The target, a YCII-related domain-containing protein from Tremellomycetes: MPRFLCYCPDYPDSLEKRFSVRPQHLVAAKADLDSGVQSAQPPLCVHGVPFLPRIGTKQRDAVLPEGTPNIAGSFMIYRFDSIEECWARLKADVYWTAGVWDKERMEVEELIG

The starting binder, an antibody Fv: VH: QVQLQHSGGGLEQPGGSLRISCAASGFTVSDYAMSWVRQAPGKGLQWVSTISYDGSSTHYADSVRGRFTVSRDTSKNMVYLQMNSLRVEDTALYYCVKQNFYLDFWGQGTLVTVSS VL: DIQMTQSPATLSVSPGETVTLSCRASQSVHKYFAWYRHKAGQAPMILVSGTFGRVSGAPARFSGSGYGTEFTLTITSLQSEDFAVYYCLQYLKYPSTFGQGTKVEVK

Predicted structure:
Amino acid sequence: MPRFLCYCPDYPDSLEKRFSVRPQHLVAAKADLDSGVQSAQPPLCVHGVPFLPRIGTKQRDAVLPEGTPNIAGSFMIYRFDSIEECWARLKADVYWTAGVWDKERMEVEELIG
Amino acid sequence: QVQLQHSGGGLEQPGGSLRISCAASGFTVSDYAMSWVRQAPGKGLQWVSTISYDGSSTHYADSVRGRFTVSRDTSKNMVYLQMNSLRVEDTALYYCVKQNFYLDFWGQGTLVTVSS
Amino acid sequence: DIQMTQSPATLSVSPGETVTLSCRASQSVHKYFAWYRHKAGQAPMILVSGTFGRVSGAPARFSGSGYGTEFTLTITSLQSEDFAVYYCLQYLKYPSTFGQGTKVEVK
């Protein structure tokens, strides 16, 4: 089953929205990480983490409420039979449907192996 | 429908202890920061304590630090405030509040009275 | 600690009037402020935040503005439920702090 790199940057000023819908995102993300356990198959999600704004950007230096993590987007590696199935999963994510991920900057690439 | 149901208020003596509780429904307490805010008779609102969404940190107003402990039970969807070494000045209506950056949804409050 | 100072302390007005309440922070809180309405016997209600403006579910007659240290809440065409106490909050730094309140009462 092919693996896909998923680069999902957030829209500017979407951090509060991200946190408001994060519970639904995490339910789906955990299901993908745990997929295949009962069927002795590799999980759909190989890896998933949020990423920082780049050093030197306005967002990296933004003033945030104390204790708030500064997140610029999501990074995942998924297993699917096709890139079309991978995009379908991304478009079903609450971060897509609620407008957290910047639909114009998302990228998906098939990995070697 | 988001709801915050209070319990555990009442009358205590100075130096005593009391635990107040907040039951959440319509959301999961481990997905949000949860805060306590109080209002003493004839006074304004005062933030008391916050527990972070992941439970990794707790924060307290200086007037309660070392005496009050905020905690949660995620399996029961409950938030608690353990109040020790109570003082007359702790007499207030205590609100449990769901927090997403700002204090977004408030319970009805529970009254704590500290009196000799 | 960041102090939030509200003015006026009390405002006597008639239904249907437009009012503006003020809040000042002792140091910059950027956009991280909020306004609440608190009616006696009810829980406080969020009206406005610096991040979103009027919060979803808040009546359209409420609007807020400000950045840094000076913030306002404007209520157009006061309704009976608007005779209450209003609080500003900063949530940039712990301890989070409220203003002392502005009471809006019927003339």

The site had two parts on the target: a helical stretch carrying Glu16, Phe19, Ser20, Arg22, Pro23, Leu26 and Lys30, and a loop carrying Val63, Leu64, Pro65, Glu66 and Thr68. Binder residues are marked H: for heavy and L: for light and numbered sequentially along each chain, while target residues have no prefix. All structures and binding effects here were computed, not measured. The starting Fv, which could not be placed on the target with confidence, was the first baseline.

Round 1 introduced H:F101P in CDR-H3 and L:Y94P in CDR-L3, a predicted setback for binding. Proline removed an aromatic ring from each loop and would have constrained the backbone, but with no dependable pose before or after, the loss could not be traced to a contact.

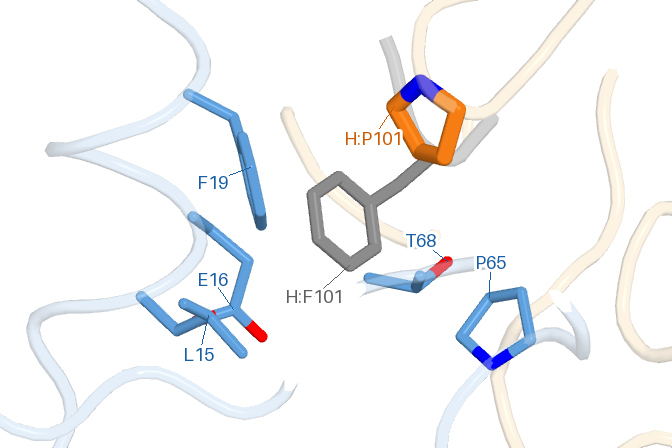
H:F101P near target Leu15, Glu16, Phe19, Pro65 and Thr68, with the old side chain gray, the new one orange and the target blue. The close-ups each come from a single predicted structure, whose polar contacts are dashed; the text follows the consensus of the predictions, so the two can differ.

With L:F52I in CDR-L2 and L:Y94S in place, the round 2 model suggested about the same binding as the baseline. Two aromatics gave way to a branched hydrocarbon and a small hydroxyl, and the placement stayed uncertain. The baseline was retained.

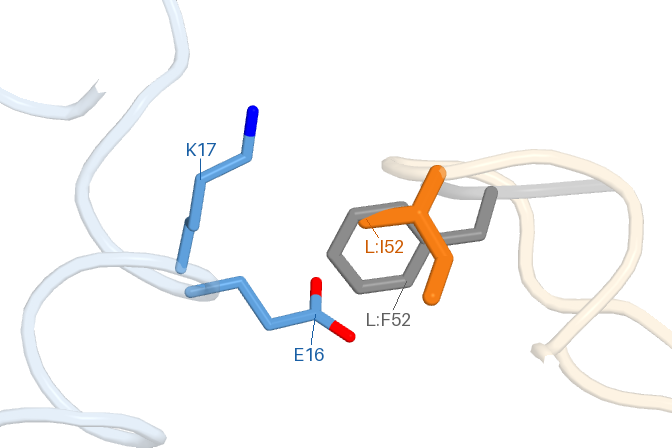
L:F52I beside target Glu16 and Lys17.

After H:F101Y and L:Y94F in round 3, the predicted affinity was lower. These changes only added a hydroxyl to one ring and took it off another. The pose remained unresolved, so it offered no explanation.

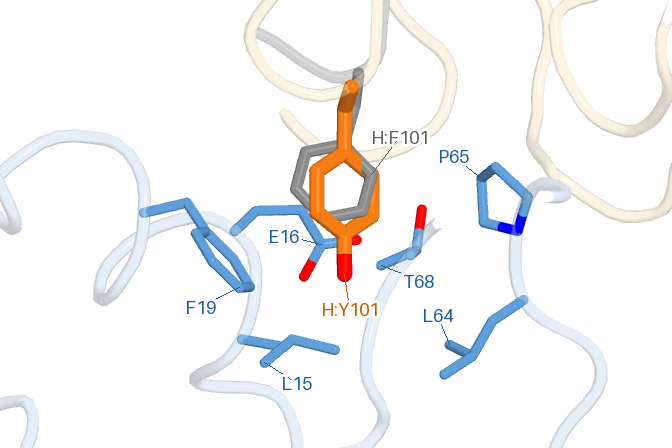
H:F101Y with target Leu15, Glu16, Phe19, Leu64, Pro65 and Thr68.

Swapping in H:Y53F in CDR-H2 and L:Y32I in CDR-L1 in round 4 left a weaker predicted binder. Both replaced tyrosine with a purely hydrophobic side chain. No reliable contacts emerged, and the pair alone could not show which change was costly.

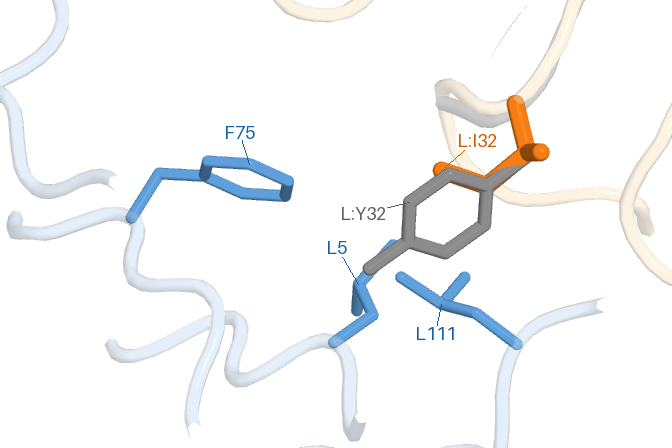
L:Y32I near target Leu5, Phe75 and Leu111, with the old binder superposed on the new pose.

Following H:Y32N in CDR-H1 and L:Y32D in round 5, the Fv was expected to bind less tightly. Each chain lost a broad ring for a short polar group, which offers less surface to bury, though there was still no trustworthy pose to test that idea against.

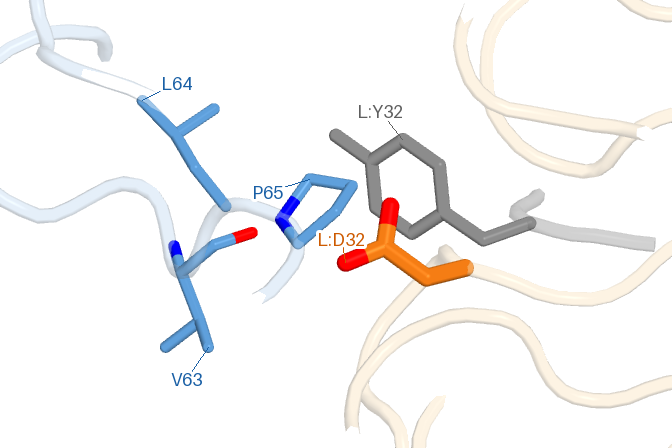
L:Y32D beside target Val63, Leu64 and Pro65.

Round 6 paired H:F101N with L:L92H in CDR-L3, and the pair was a computed setback. Both CDR3 loops became more polar, and the Fv again found no convincing position on the target.

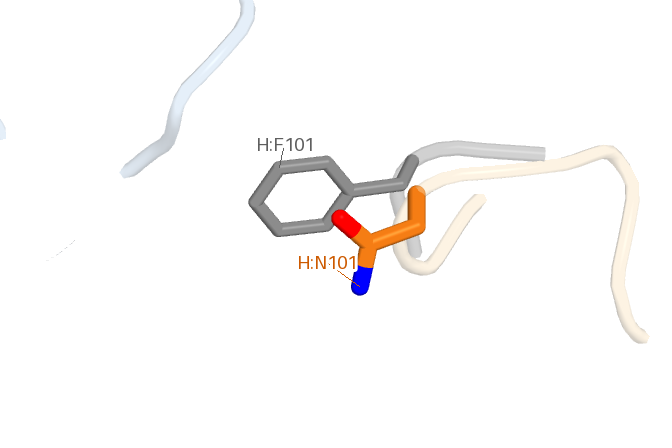
H:F101N, with the old binder superposed on the new pose and no target residue near enough to draw.

With L:L92S alone in round 7, the model pointed to worse binding. This time the cost belonged to a single change. Leucine's bulk or hydrophobicity may have been useful there, but the uncertain pose could not say how.

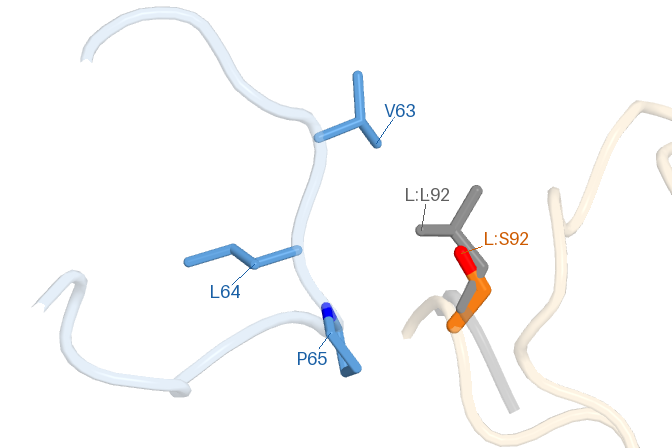
L:L92S next to target Val63, Leu64 and Pro65.

After H:Y32R and the CDR-L2 change L:T51I in round 8, the computed affinity fell. One added a long, positively charged side chain and the other replaced a hydroxyl with hydrocarbon. Neither could be tied to a dependable contact.

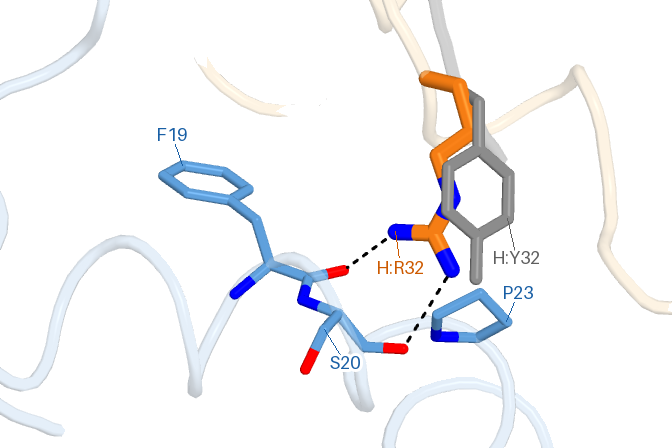
H:Y32R near target Phe19, Ser20 and Pro23.

Swapping in H:F101Y with L:Y32S in round 9 gave a weaker binder in the prediction, again without a settled pose. Isoleucine, aspartate and serine at L:32 had now all appeared in losing pairs, which hinted that the tyrosine mattered. The starting Fv was still the baseline.

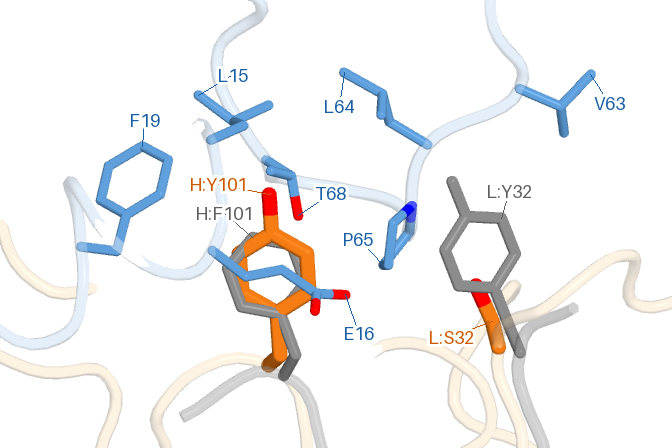
H:F101Y and L:Y32S with target Leu15, Glu16, Phe19, Val63, Leu64, Pro65 and Thr68.

Following H:Y53F on its own in round 10, the Fv was predicted to bind far more tightly. A credible pose appeared, with H:Phe53 resting against target Pro69. Aromatic rings sit well on proline, and dropping the hydroxyl may have spared the cost of burying a polar group, although the tyrosine had no reliable contacts for comparison. The same change had been part of the losing pair in round 4, which implicated L:Y32I in that loss. H:Y53F entered the baseline.

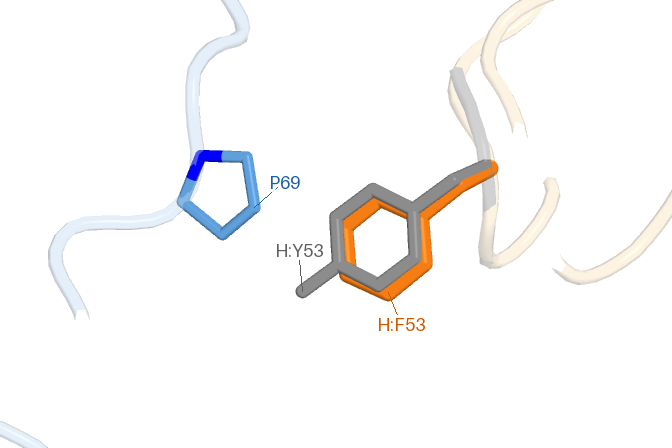
H:Y53F at target Pro69, with the old binder superposed on the new pose.

Round 11 introduced H:F53E and L:T51S, a predicted improvement. H:Glu53 gave up the contact with Pro69 and formed a salt bridge with target Arg22. In the light chain, L:Thr51 had leaned on Glu16, whereas the smaller L:Ser51 only grazed it. The charge pair was the likelier source of the gain, but neither change was tested alone. Position H:53 evidently did not need a ring, and perhaps suited either a nonpolar contact or a well-matched charge. Both changes were carried forward.

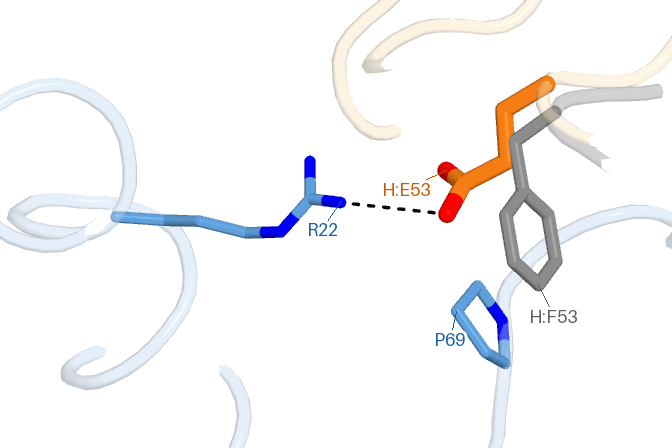
H:F53E with target Arg22 and Pro69.

With L:S51H and L:L92H in round 12, modelled binding was far worse, and the pose was no longer credible. In the baseline, L:Ser51 had just brushed Glu16, while L:Leu92 had made a main-chain to main-chain hydrogen bond with Glu66. Such a bond does not use the side chain, so histidine may have disturbed the loop that presented it. That would fit the losses with histidine and serine at L:92 in rounds 6 and 7, but crowding by L:His51 was also possible. Both changes were dropped.

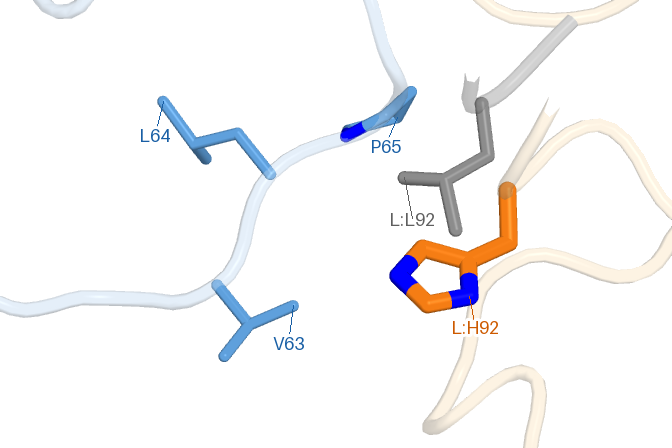
L:L92H beside target Val63, Leu64 and Pro65.

After H:F101L and the CDR-L2 change L:V55A in round 13, the predicted affinity was higher. H:Phe101 had touched Leu15, Glu16, Phe19, Pro65 and Thr68, and H:Leu101 kept only Phe19 and Thr68. Position L:55 made no lasting contact as either valine or alanine. The contacts therefore did not explain the gain. Leucine may have fitted more easily between helix and loop while staying hydrophobic, or the alanine may have acted indirectly. Both joined the baseline.

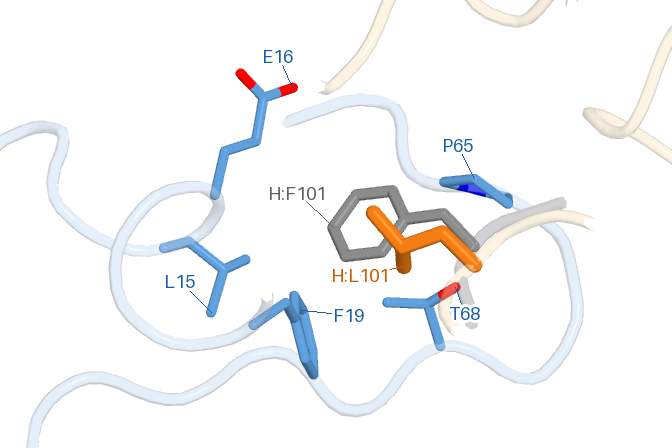
H:F101L among target Leu15, Glu16, Phe19, Pro65 and Thr68.

Swapping in H:Y32W in round 14 left an about equally good binder by prediction. H:Tyr32 had only skimmed Arg22, Pro23 and Leu26, whereas the larger indole settled against Ser20 and Pro23. Its neighbor H:Asp31 picked up Pro23 but lost both Leu26 and a backbone hydrogen bond to Arg22. H:Asn100 moved its hydrogen bond from the Phe19 backbone to Ser20, and H:Leu101 reached Glu16. The gains and losses apparently cancelled, and the baseline kept its tyrosine.

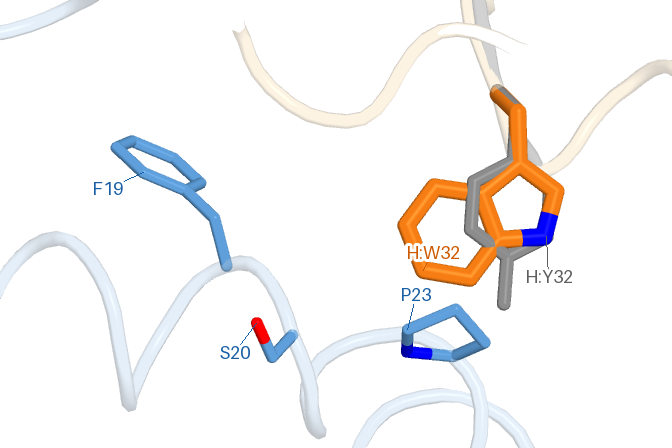
H:Y32W at target Phe19, Ser20 and Pro23, with the old binder superposed on the new pose.

Following H:H59K in CDR-H2 and L:Y94H in round 15, the Fv was expected to bind far less tightly. H:His59 had lightly touched Glu66, and the lysine made no persistent contact despite its complementary charge. L:His94 preserved the tyrosine's backbone hydrogen bond and packing with Glu66, and added another hydrogen bond to it. Elsewhere, H:Tyr32 gained packing with Pro23, H:Leu101 reached Glu16 and L:Ser51 hydrogen-bonded to Glu16. However, H:Asp31 lost Arg22 and Leu26, and H:Leu101 lost Thr68. The Fv may have shifted unfavorably, but H:Asp31 had lost the same contacts in round 14 with no net cost, so the size of the drop was not well explained. Neither change was kept.

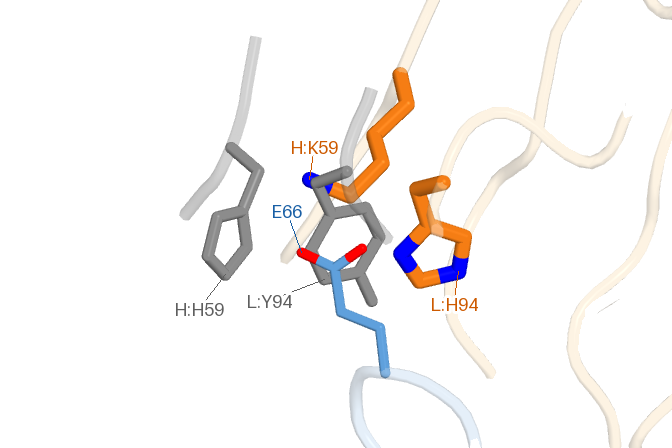
L:Y94H and H:H59K around target Glu66.

The best design was the round 13 baseline, carrying H:Y53E, H:F101L, L:T51S and L:V55A. It was predicted to bind far better than the start, with moderate confidence in its interface.

Its sequence: VH: QVQLQHSGGGLEQPGGSLRISCAASGFTVSDYAMSWVRQAPGKGLQWVSTISEDGSSTHYADSVRGRFTVSRDTSKNMVYLQMNSLRVEDTALYYCVKQNLYLDFWGQGTLVTVSS VL: DIQMTQSPATLSVSPGETVTLSCRASQSVHKYFAWYRHKAGQAPMILVSGSFGRASGAPARFSGSGYGTEFTLTITSLQSEDFAVYYCLQYLKYPSTFGQGTKVEVK

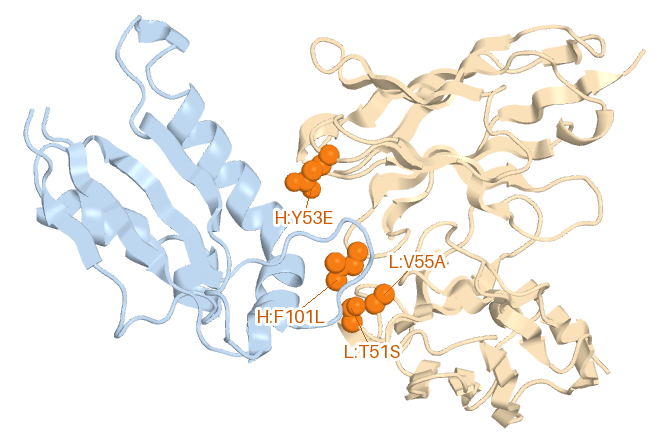
The whole final complex, with the target pale blue, the binder pale orange and the side chains that differ from the start as orange spheres.

Taken together, the predictions favored a binder that held both helix and loop. On the helix, that meant a hydrophobic patch bracketed by charge pairs, with acidic H:Glu53 at Arg22 and basic L:Lys31 at Glu16. Between them, aromatic L:Phe52 covered Glu16, Phe19 and Ser20, and a medium-sized hydrophobe, H:Leu101, linked Phe19 to Thr68. Short polar residues completed this side: H:Asn100 hydrogen-bonded to the Phe19 backbone, and H:Asp31 made a backbone hydrogen bond to Arg22 while lying against Leu26. Several of these residues were never varied, so their roles rested on the modelled pose alone.

On the target's loop, the predictions favored rings and backbone hydrogen bonds. L:Tyr32 lay along Val63, Leu64 and Pro65 and bonded to the Val63 backbone, flanked by L:His30 on Val63 and L:Tyr91 on Pro65. L:Leu92 and L:Tyr94 held Glu66 through their main chains. The predictions argued against restoring tyrosine at H:53, replacing L:Tyr32 or putting a polar residue at L:92. With less certainty, since these came only in pairs, they also discouraged proline, tyrosine or asparagine at H:101, histidine at L:51, and lysine at H:59 with histidine at L:94. A larger ring at H:32 brought no predicted benefit, and extra contacts were no guarantee of tighter computed binding.